The target, a bacterial metal-dependent transcriptional regulator, has this sequence: MSLRYSGENYLKAILLLHQRQGKVREADIAASLKISRPSVSNMVKKLVKKDYVAVLDNDVCLTERGFEAANRLYGRFSVIQIFLIRFLGIPAETARLDAGAMEHVVSDRTFEALQKFVKRNGGVTADDLISYQALDKR

The binder is a nanobody, and it starts from this sequence: QVQLVESGGGLVQAGDSLRLSCAASGRTDNIVLMGWFRQAPGKERERVASIFVKSGSTDYADSVKGRFTISRDNAKRTLYLQMNTLKPEDTAVYYCAAATPDYGEYWGQGTQVTVSS

This is the structural model for those sequences.
């Protein structure tokens, strides 16, 4: 059974938090997503049941399935953000918000075409993507 | 329910090797994640190593990478921690832990490892 839109946002948040701080507690997820602790606890239980995460010593860990899902979303976000900024001239703040919304609704077929377009027309490196994300956190 | 029992701790000298074992019993067939944790006096408990049961994917604390190896024997339902090139800073109580899909979390009582210089 596939993961719903809100669950995908949790997986991405967990991935990014682990990259920054290693151990990720439910309180950290709540702060990152700006939602209540009970809501996080309920969603984490669902993600555990569906084999997207496991929790041990209060650390919310991505399973292999969860890591693959989170990386897919992370990659989609970054490509869409770069497309909006470089090819449509959208300001970085607006592009971050719009890419965040688009990554969940854009079909795989449309995304693949978009990704090919970006690559054919100059592409961006992983370093460029990291730079845009660092700007976004300010 | 899952019961975990650690063994293999002891007093060793710096540079020695030691192998910890964790026997799992009860409803062990739905364990998804197992790990070794340690706590030295006056310090917070920290993750040493973990392993996802299905995939075999492992993760290690930076302080033990290259020296410690986590592994699991599915037939014996036993988790191992091979600790090579032990240092005095590895001195701690070592705990085995397991997570299940019902949000269950199970811990052993711990085994002491003491590394003298």
């Amino acid at each position: 059974m596939s993961l719903r839109y809100s669950g995908e946002n949790y997986l991405k948040a967990i991935l990014l938090l682990h990259q920054r701080q290693g151990k990720v507690r439910e309180a950290d997820i709540a702060a990152s997503l700006k939602i209540s602790r009970p809501s996080v606890s309920n969603m984490v239980k669902k993600l555990v049941k569906k084999d997207y995460v496991a929790v041990l010593d209060n650390d919310v860990c991505l399973t292999e399935r969860g890591f693959e899902a989170a990386n897919r979303l992370y990659g989609r976000f970054s490509v869409i953000q770069i497309f909006l900024i470089r090819f449509l001239g959208i300001p970085a703040e607006t592009a971050r918000l719009d890419a965040g919304a688009m990554e969940h609704v854009v079909s795989d077929r449309t995304f693949e075409a978009l990704q090919k377009f970006v690559k054919r027309n100059g592409g961006v490196t992983a370093d460029d993507l990291i730079s845009y994300q660092a700007l976004d956190k300010r | 329910q899952v019961q975990l029992v650690e063994s293999g701790g002891g007093l060793v000298q710096a540079g020695d090797s030691l192998r910890l074992s964790c026997a799992a019993s009860g409803r062990t067939d739905n364990i998804v994640l197992m790990g070794w944790f340690r706590q030295a006096p006056g310090k917070e408990r920290e993750r040493v190593a973990s392993i996802f049961v299905k995939s075999g994917s492992t993760d290690y604390a930076d302080s033990v990478k290259g020296r410690f190896t986590i592994s699991r024997d599915n037939a014996k339902r036993t988790l191992y921690l091979q600790m090579n090139t032990l240092k005095p800073e590895d001195t701690a109580v070592y705990y085995c832990a397991a997570a299940t899909p019902d949000y269950g979390e199970y811990w052993g009582q711990g085994t002491q490892v003491t590394v003298s210089s």

The site on the target includes strand residues Ala54, Val55, Leu56, Cys61 and Leu62, with Asp51, Asp57 and Thr63 in nearby loops. Helices contribute Glu26, Glu64 and a stretch from Ser41 to Lys49. The nanobody meets this surface with its three binding loops (CDR1, CDR2 and CDR3) and part of its framework. Residues are numbered sequentially along each chain, without an antibody numbering scheme.

All structures and binding effects here are computed, and none has been measured. Each variant carries one mutation and is compared with the reference, the best design up to that point.

## Threonine at 35

What does Gly35Thr, in the binder's CDR1, do to the starting design? It is predicted to be deleterious, and the reference stands.

Gly35 only grazes the target's Leu56. With threonine there, the complex cannot be modelled reliably, so no new contacts can be assigned. Glycine has no side chain, whereas threonine branches right next to the backbone and may need more room than this spot offers.

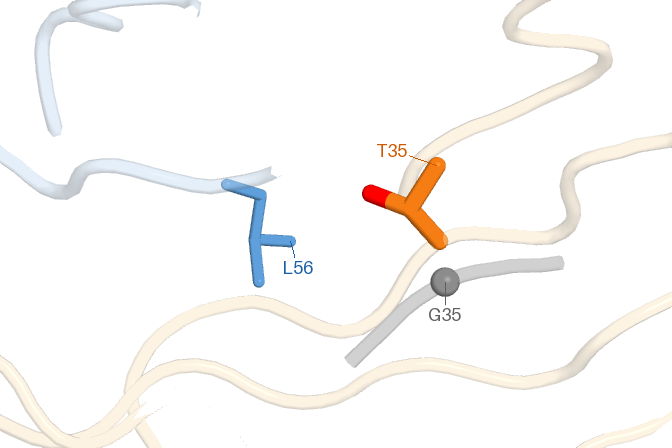
Gly35Thr is shown near the target's Leu56, with the old residue in gray, the new one in orange and target residues in blue. These views use one predicted model apiece and draw its polar contacts as dashes; a bond that most other predictions lack is treated as absent in the text.

## Leucine at 97

How does the nanobody respond to Ala97Leu in CDR3? The mutation is computed to be strongly unfavorable and is dropped.

The methyl group of Ala97 rests against the target's Leu56, while the variant has no dependable binding arrangement. Leucine suits a hydrophobic partner chemically, but its three extra carbons have to go somewhere. The likely explanation is that alanine already fills the available space.

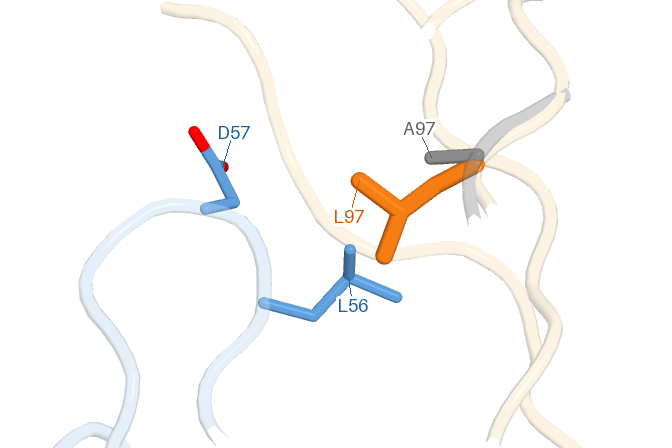
Ala97Leu is laid onto the earlier design's pose, beside the target's Leu56 and Asp57.

## Histidine at 105

What follows when Glu105His replaces an acidic side chain in CDR3? The predicted effect is strongly deleterious, so glutamate stays.

Glu105 lies against the target's Leu56 and hydrogen-bonds to the backbone of Asp57, although this puts two negative charges close together. Histidine would remove that repulsion, but the variant yields no trustworthy model of the complex. Its ring probably cannot reproduce glutamate's reach and bonding geometry, which seem to outweigh the cost of the like charges.

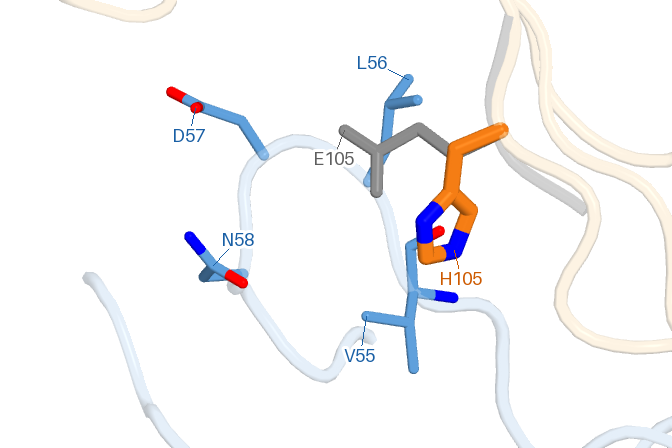
Phe-free of its own pose, the Glu105His variant is laid onto the earlier one, near the target's Val55, Leu56, Asp57 and Asn58.

## Isoleucine at 52

Where does Phe52Ile, in CDR2, leave the design? It is computed to be highly unfavorable and is not kept.

The Phe52 ring covers the target's Cys61, Leu62 and Thr63. With isoleucine, the nanobody's placement becomes too uncertain to read. Both residues are hydrophobic, so the difference presumably lies in shape: a short, branched side chain cannot span the same surface as a broad, flat ring.

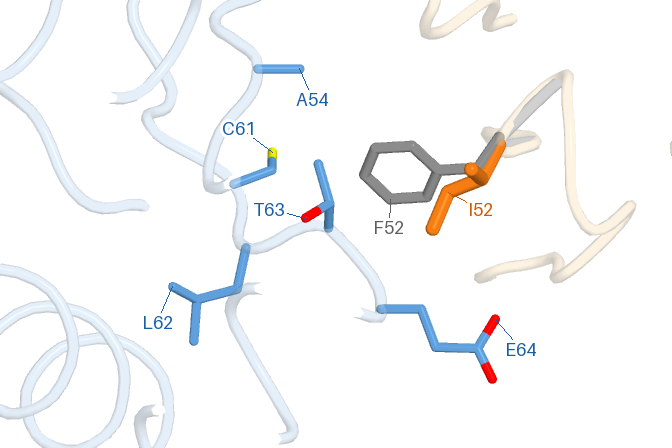
Phe52Ile is overlaid on the earlier pose, with the target's Ala54, Cys61, Leu62, Thr63 and Glu64.

## Tyrosine at 35

How does an aromatic ring fare in CDR1, as Gly35Tyr? This mutation is predicted to be severely deleterious, and glycine is retained.

The faint contact between Gly35 and the target's Leu56 again gives way to a complex that cannot be modelled with confidence. Tyrosine is much larger than threonine and costs more, which fits the idea of a cramped position.

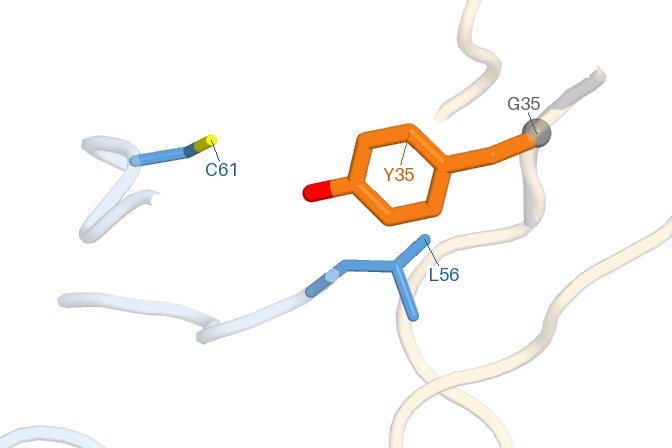
Gly35Tyr is superimposed on the earlier pose, near the target's Leu56 and Cys61.

## Phenylalanine at 98

What does Ala98Phe do in CDR3? It is predicted to be neutral, leaving the reference unchanged.

Alanine and phenylalanine both merely brush the target's Leu56, suggesting that the added bulk points away from the interface. Elsewhere, the binder's Arg47 gains a salt bridge to the target's Asp59, and its Ser57 gains a hydrogen bond to Glu64. The binder's Glu105 also no longer sits close to the charge of Asp57. These shifts look helpful but bring no net computed gain.

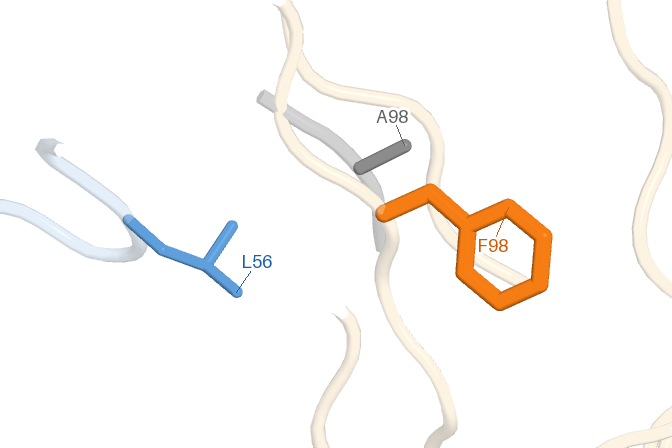
Ala98Phe is shown with the target's Leu56.

## Asparagine at 103

What is the effect of Tyr103Asn, which puts a small amide in place of a CDR3 ring? The prediction is neutral, and tyrosine stays.

Tyr103 hydrogen-bonds to the target's Glu26 and lies against Val44, Lys45, Val48 and Val55. Asparagine keeps only the contact with Val48. The contacts do not explain why so much can be lost at so little cost, a reminder that a residue touching many neighbors need not be essential.

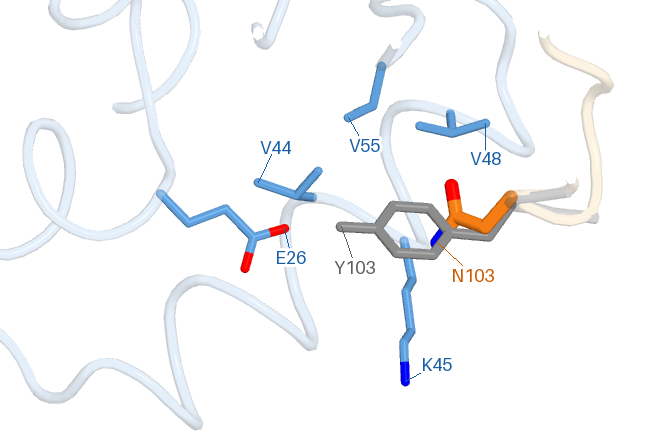
Tyr103Asn is shown among the target's Glu26, Val44, Lys45, Val48 and Val55.

## Methionine at 52

What happens with a flexible side chain in CDR2, as in Phe52Met? It is computed to be unfavorable, and the reference keeps phenylalanine.

Of the target residues under the ring, methionine holds on to Thr63 but loses Cys61 and Leu62. A new hydrogen bond from the binder's Ser55 to the target's Glu64 does not compensate, nor does relief of the repulsion between the binder's Glu105 and Asp57. Methionine may do less harm than isoleucine because it reaches farther, but neither appears to replace the aromatic face.

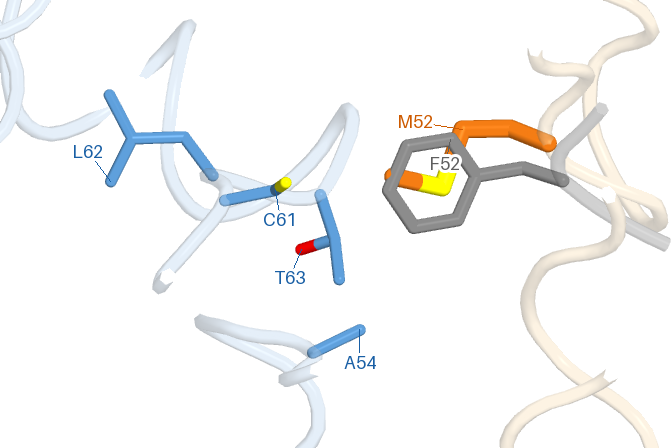
Phe52Met is shown with the target's Ala54, Cys61, Leu62 and Thr63.

## Threonine at 32

How does Val32Thr, which trades a methyl for a hydroxyl in CDR1, affect the design? It is predicted to be beneficial, and this variant becomes the reference.

Val32 lightly touches the target's Ala54. Threonine does the same and also grazes Asp51. A polar group of similar size may be more comfortable beside that acidic residue, though no hydrogen bond appears. The repulsion between the binder's Glu105 and the target's Asp57 disappears too, but it also did so in Ala98Phe and Phe52Met, with no overall benefit. The contacts therefore leave the cause uncertain.

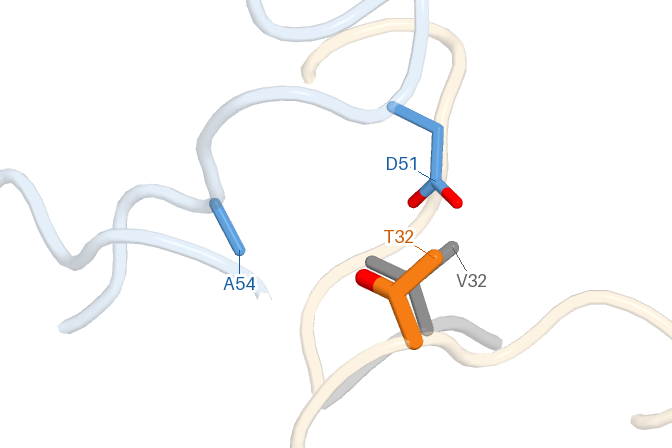
Val32Thr is shown beside the target's Asp51 and Ala54.

## Phenylalanine at 33

With Thr32 in place, what does the neighboring mutation Leu33Phe do? Its computed effect is unfavorable, so leucine remains.

Both side chains sit against the target's Ala54, Leu56 and Cys61. The variant even adds contacts, from the binder's Phe52 to Ala54 and from its Ala99 to Leu56, so lost packing does not account for the result. Perhaps the rigid ring fits this surface less comfortably and nudges its neighbors.

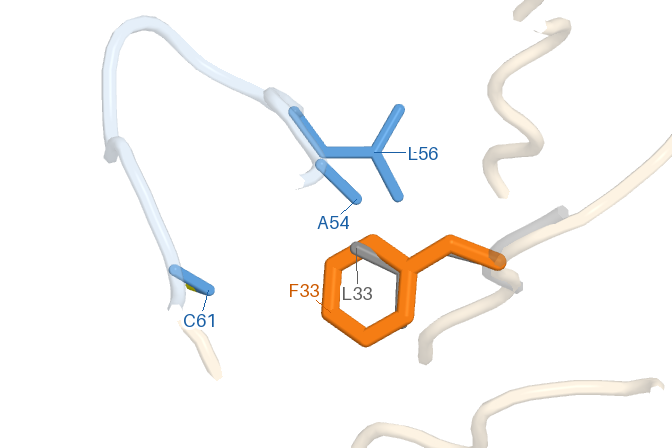
Leu33Phe is shown with the old binder laid onto the new pose, near the target's Ala54, Leu56 and Cys61.

## Valine at 35

How does Gly35Val fare in this reference? It is predicted to be strongly deleterious and is discarded.

Glycine's slight contact with the target's Leu56 is once more replaced by an unreliable model. Polar, aromatic and now aliphatic side chains have all been unfavorable here, which points to size as the shared problem. Glycine's backbone flexibility could matter as well.

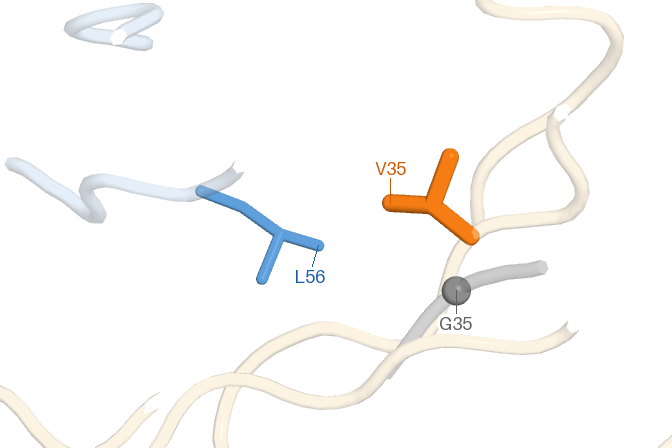
Gly35Val is shown near the target's Leu56.

## Leucine at 101

What comes of Pro101Leu in CDR3? The mutation is computed to be favorable, and it joins Thr32 in the new reference.

Pro101 only skims the target's Val48 and Lys49, whereas leucine settles against Asp51. Leucine cannot pair with a charge, so this is simple surface packing. Its longer reach may help, and so may the removal of proline, whose ring restricts the shape of the loop's backbone.

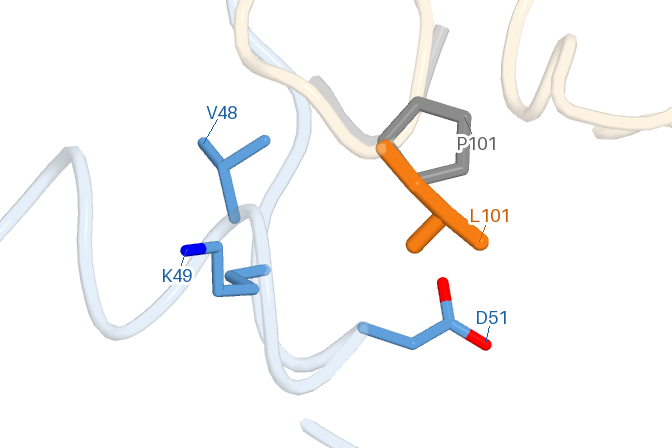
Pro101Leu is shown with the target's Val48, Lys49 and Asp51.

## Lysine at 33

What does a positive charge in CDR1, introduced by Leu33Lys, change? The mutation is predicted to be neutral and is not carried forward.

In the current reference, Leu33 contacts the target's Ala54 and Leu56. Lysine keeps only Ala54. Its flexible carbon chain may partly stand in for leucine while the charged tip reaches water. Taken with Leu33Phe, this suggests that the position accepts a flexible side chain more readily than a rigid ring.

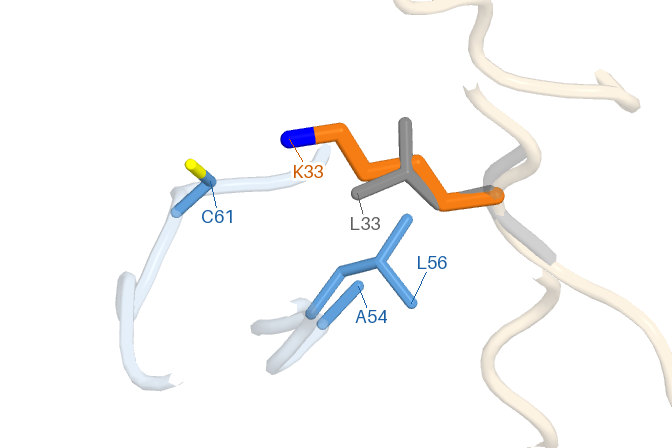
Leu33Lys is shown near the target's Ala54, Leu56 and Cys61.

## Tyrosine at 32

What results from Thr32Tyr, which carries the CDR1 hydroxyl on an aromatic ring? The computed effect is highly unfavorable, so threonine stays.

Thr32 sits just within reach of the target's Asp51 and Ala54, while the tyrosine variant has no convincing placement on the target. A hydroxyl alone is evidently not enough. Valine and threonine are both compact, and the much larger ring probably crowds this edge of the site.

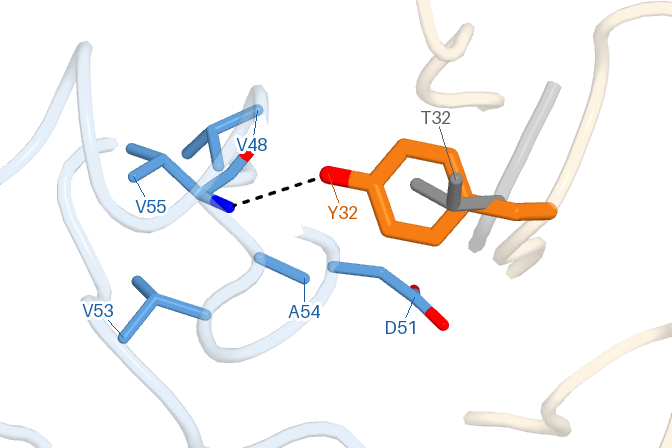
Thr32Tyr is shown with the target's Val48, Asp51, Val53, Ala54 and Val55.

## Isoleucine at 98

How does a branched side chain do in CDR3, as Ala98Ile? It is predicted to be neutral, and the reference holds.

Like alanine and phenylalanine, isoleucine makes only glancing contact with the target's Leu56. Position 98 thus seems to have spare room but little to grip. It contrasts with the adjacent Ala97, plausibly because consecutive side chains in an extended backbone point in opposite directions.

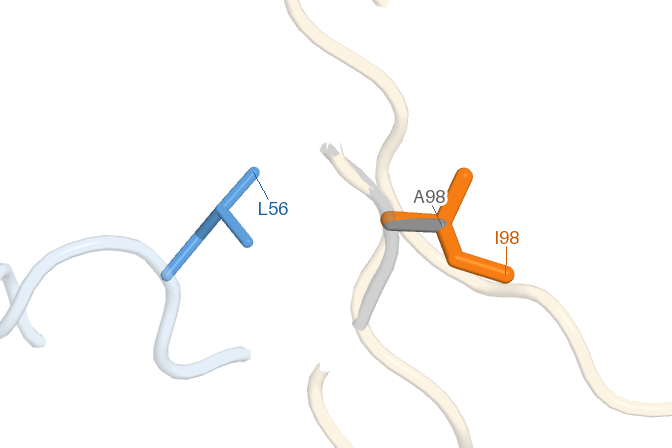
Ala98Ile is shown beside the target's Leu56.

## Isoleucine at 101

What does moving the side chain's branch point, through Leu101Ile, do? The computed effect is neutral, and leucine is kept.

Isoleucine preserves the packing against the target's Asp51 and adds Lys49. The binder's Asp102 also forms a salt bridge with Lys49. These additions bring no predicted advantage, perhaps because charges at the rim of an interface are already well served by water.

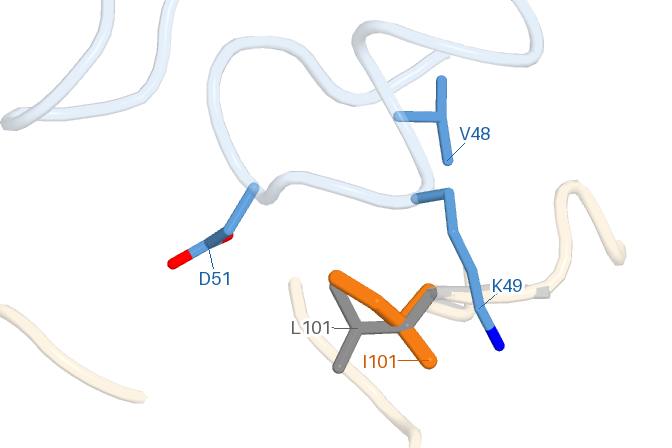
Leu101Ile is shown with the target's Val48, Lys49 and Asp51.

## Lysine at 101

And what of a charged side chain there, Leu101Lys? It is predicted to be neutral, so the reference is unchanged.

Lysine forms no salt bridge with the target's Asp51. It gives up leucine's packing there and only brushes Val48 and Lys49, while the binder's Phe52 picks up a contact with Cys61. Since leucine, isoleucine and lysine perform alike with different contacts, the earlier gain may owe more to removing proline than to touching Asp51.

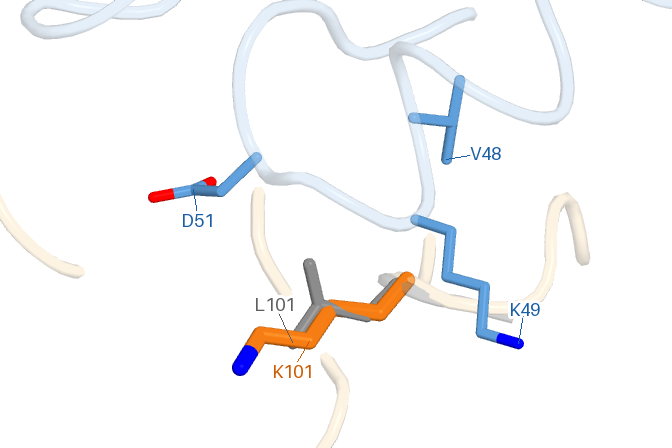
Leu101Lys is shown near the target's Val48, Lys49 and Asp51.

## The resulting design

The best design carries Val32Thr and Pro101Leu, and has this sequence: QVQLVESGGGLVQAGDSLRLSCAASGRTDNITLMGWFRQAPGKERERVASIFVKSGSTDYADSVKGRFTISRDNAKRTLYLQMNTLKPEDTAVYYCAAATLDYGEYWGQGTQVTVSS

It is predicted to be far more favorable for binding than the starting nanobody, although its modelled interface is only moderately confident.

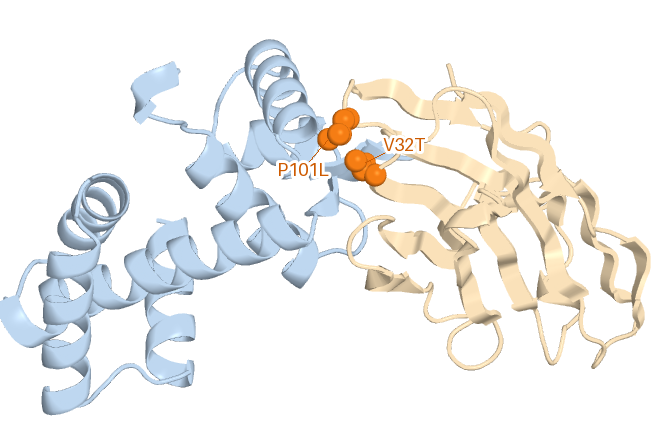
The whole final complex is shown with the target in pale blue, the binder in pale orange and the side chains that differ from the start as orange spheres.

## What this target wants

The modelled interface centers on the target's Leu56, surrounded by the binder's Leu33, Phe37, Ala97, Ala99 and Glu105. The predictions favor keeping the binder small at Gly35 and Ala97. They also favor glutamate over histidine at 105, where it bonds to the backbone of the target's Asp57. The framework residues Phe37, Arg45 and Trp107 meet Asp57 too, Arg45 through a salt bridge, but none of them has been varied.

Over the target's Leu62 and Thr63, the predictions favor the aromatic ring of the binder's Phe52 above either isoleucine or methionine. Near the target's Asp51 and Ala54, they favor a compact, polar threonine at binder position 32. At 101 they favor leucine over proline, with isoleucine and lysine doing about as well.

Binder positions 98 and 103 tolerate the replacements tried, and 33 accepts lysine. The changes to avoid, by these predictions, are added bulk at 35 or 97, a ring at 32 or 33, and loss of Phe52 or Glu105.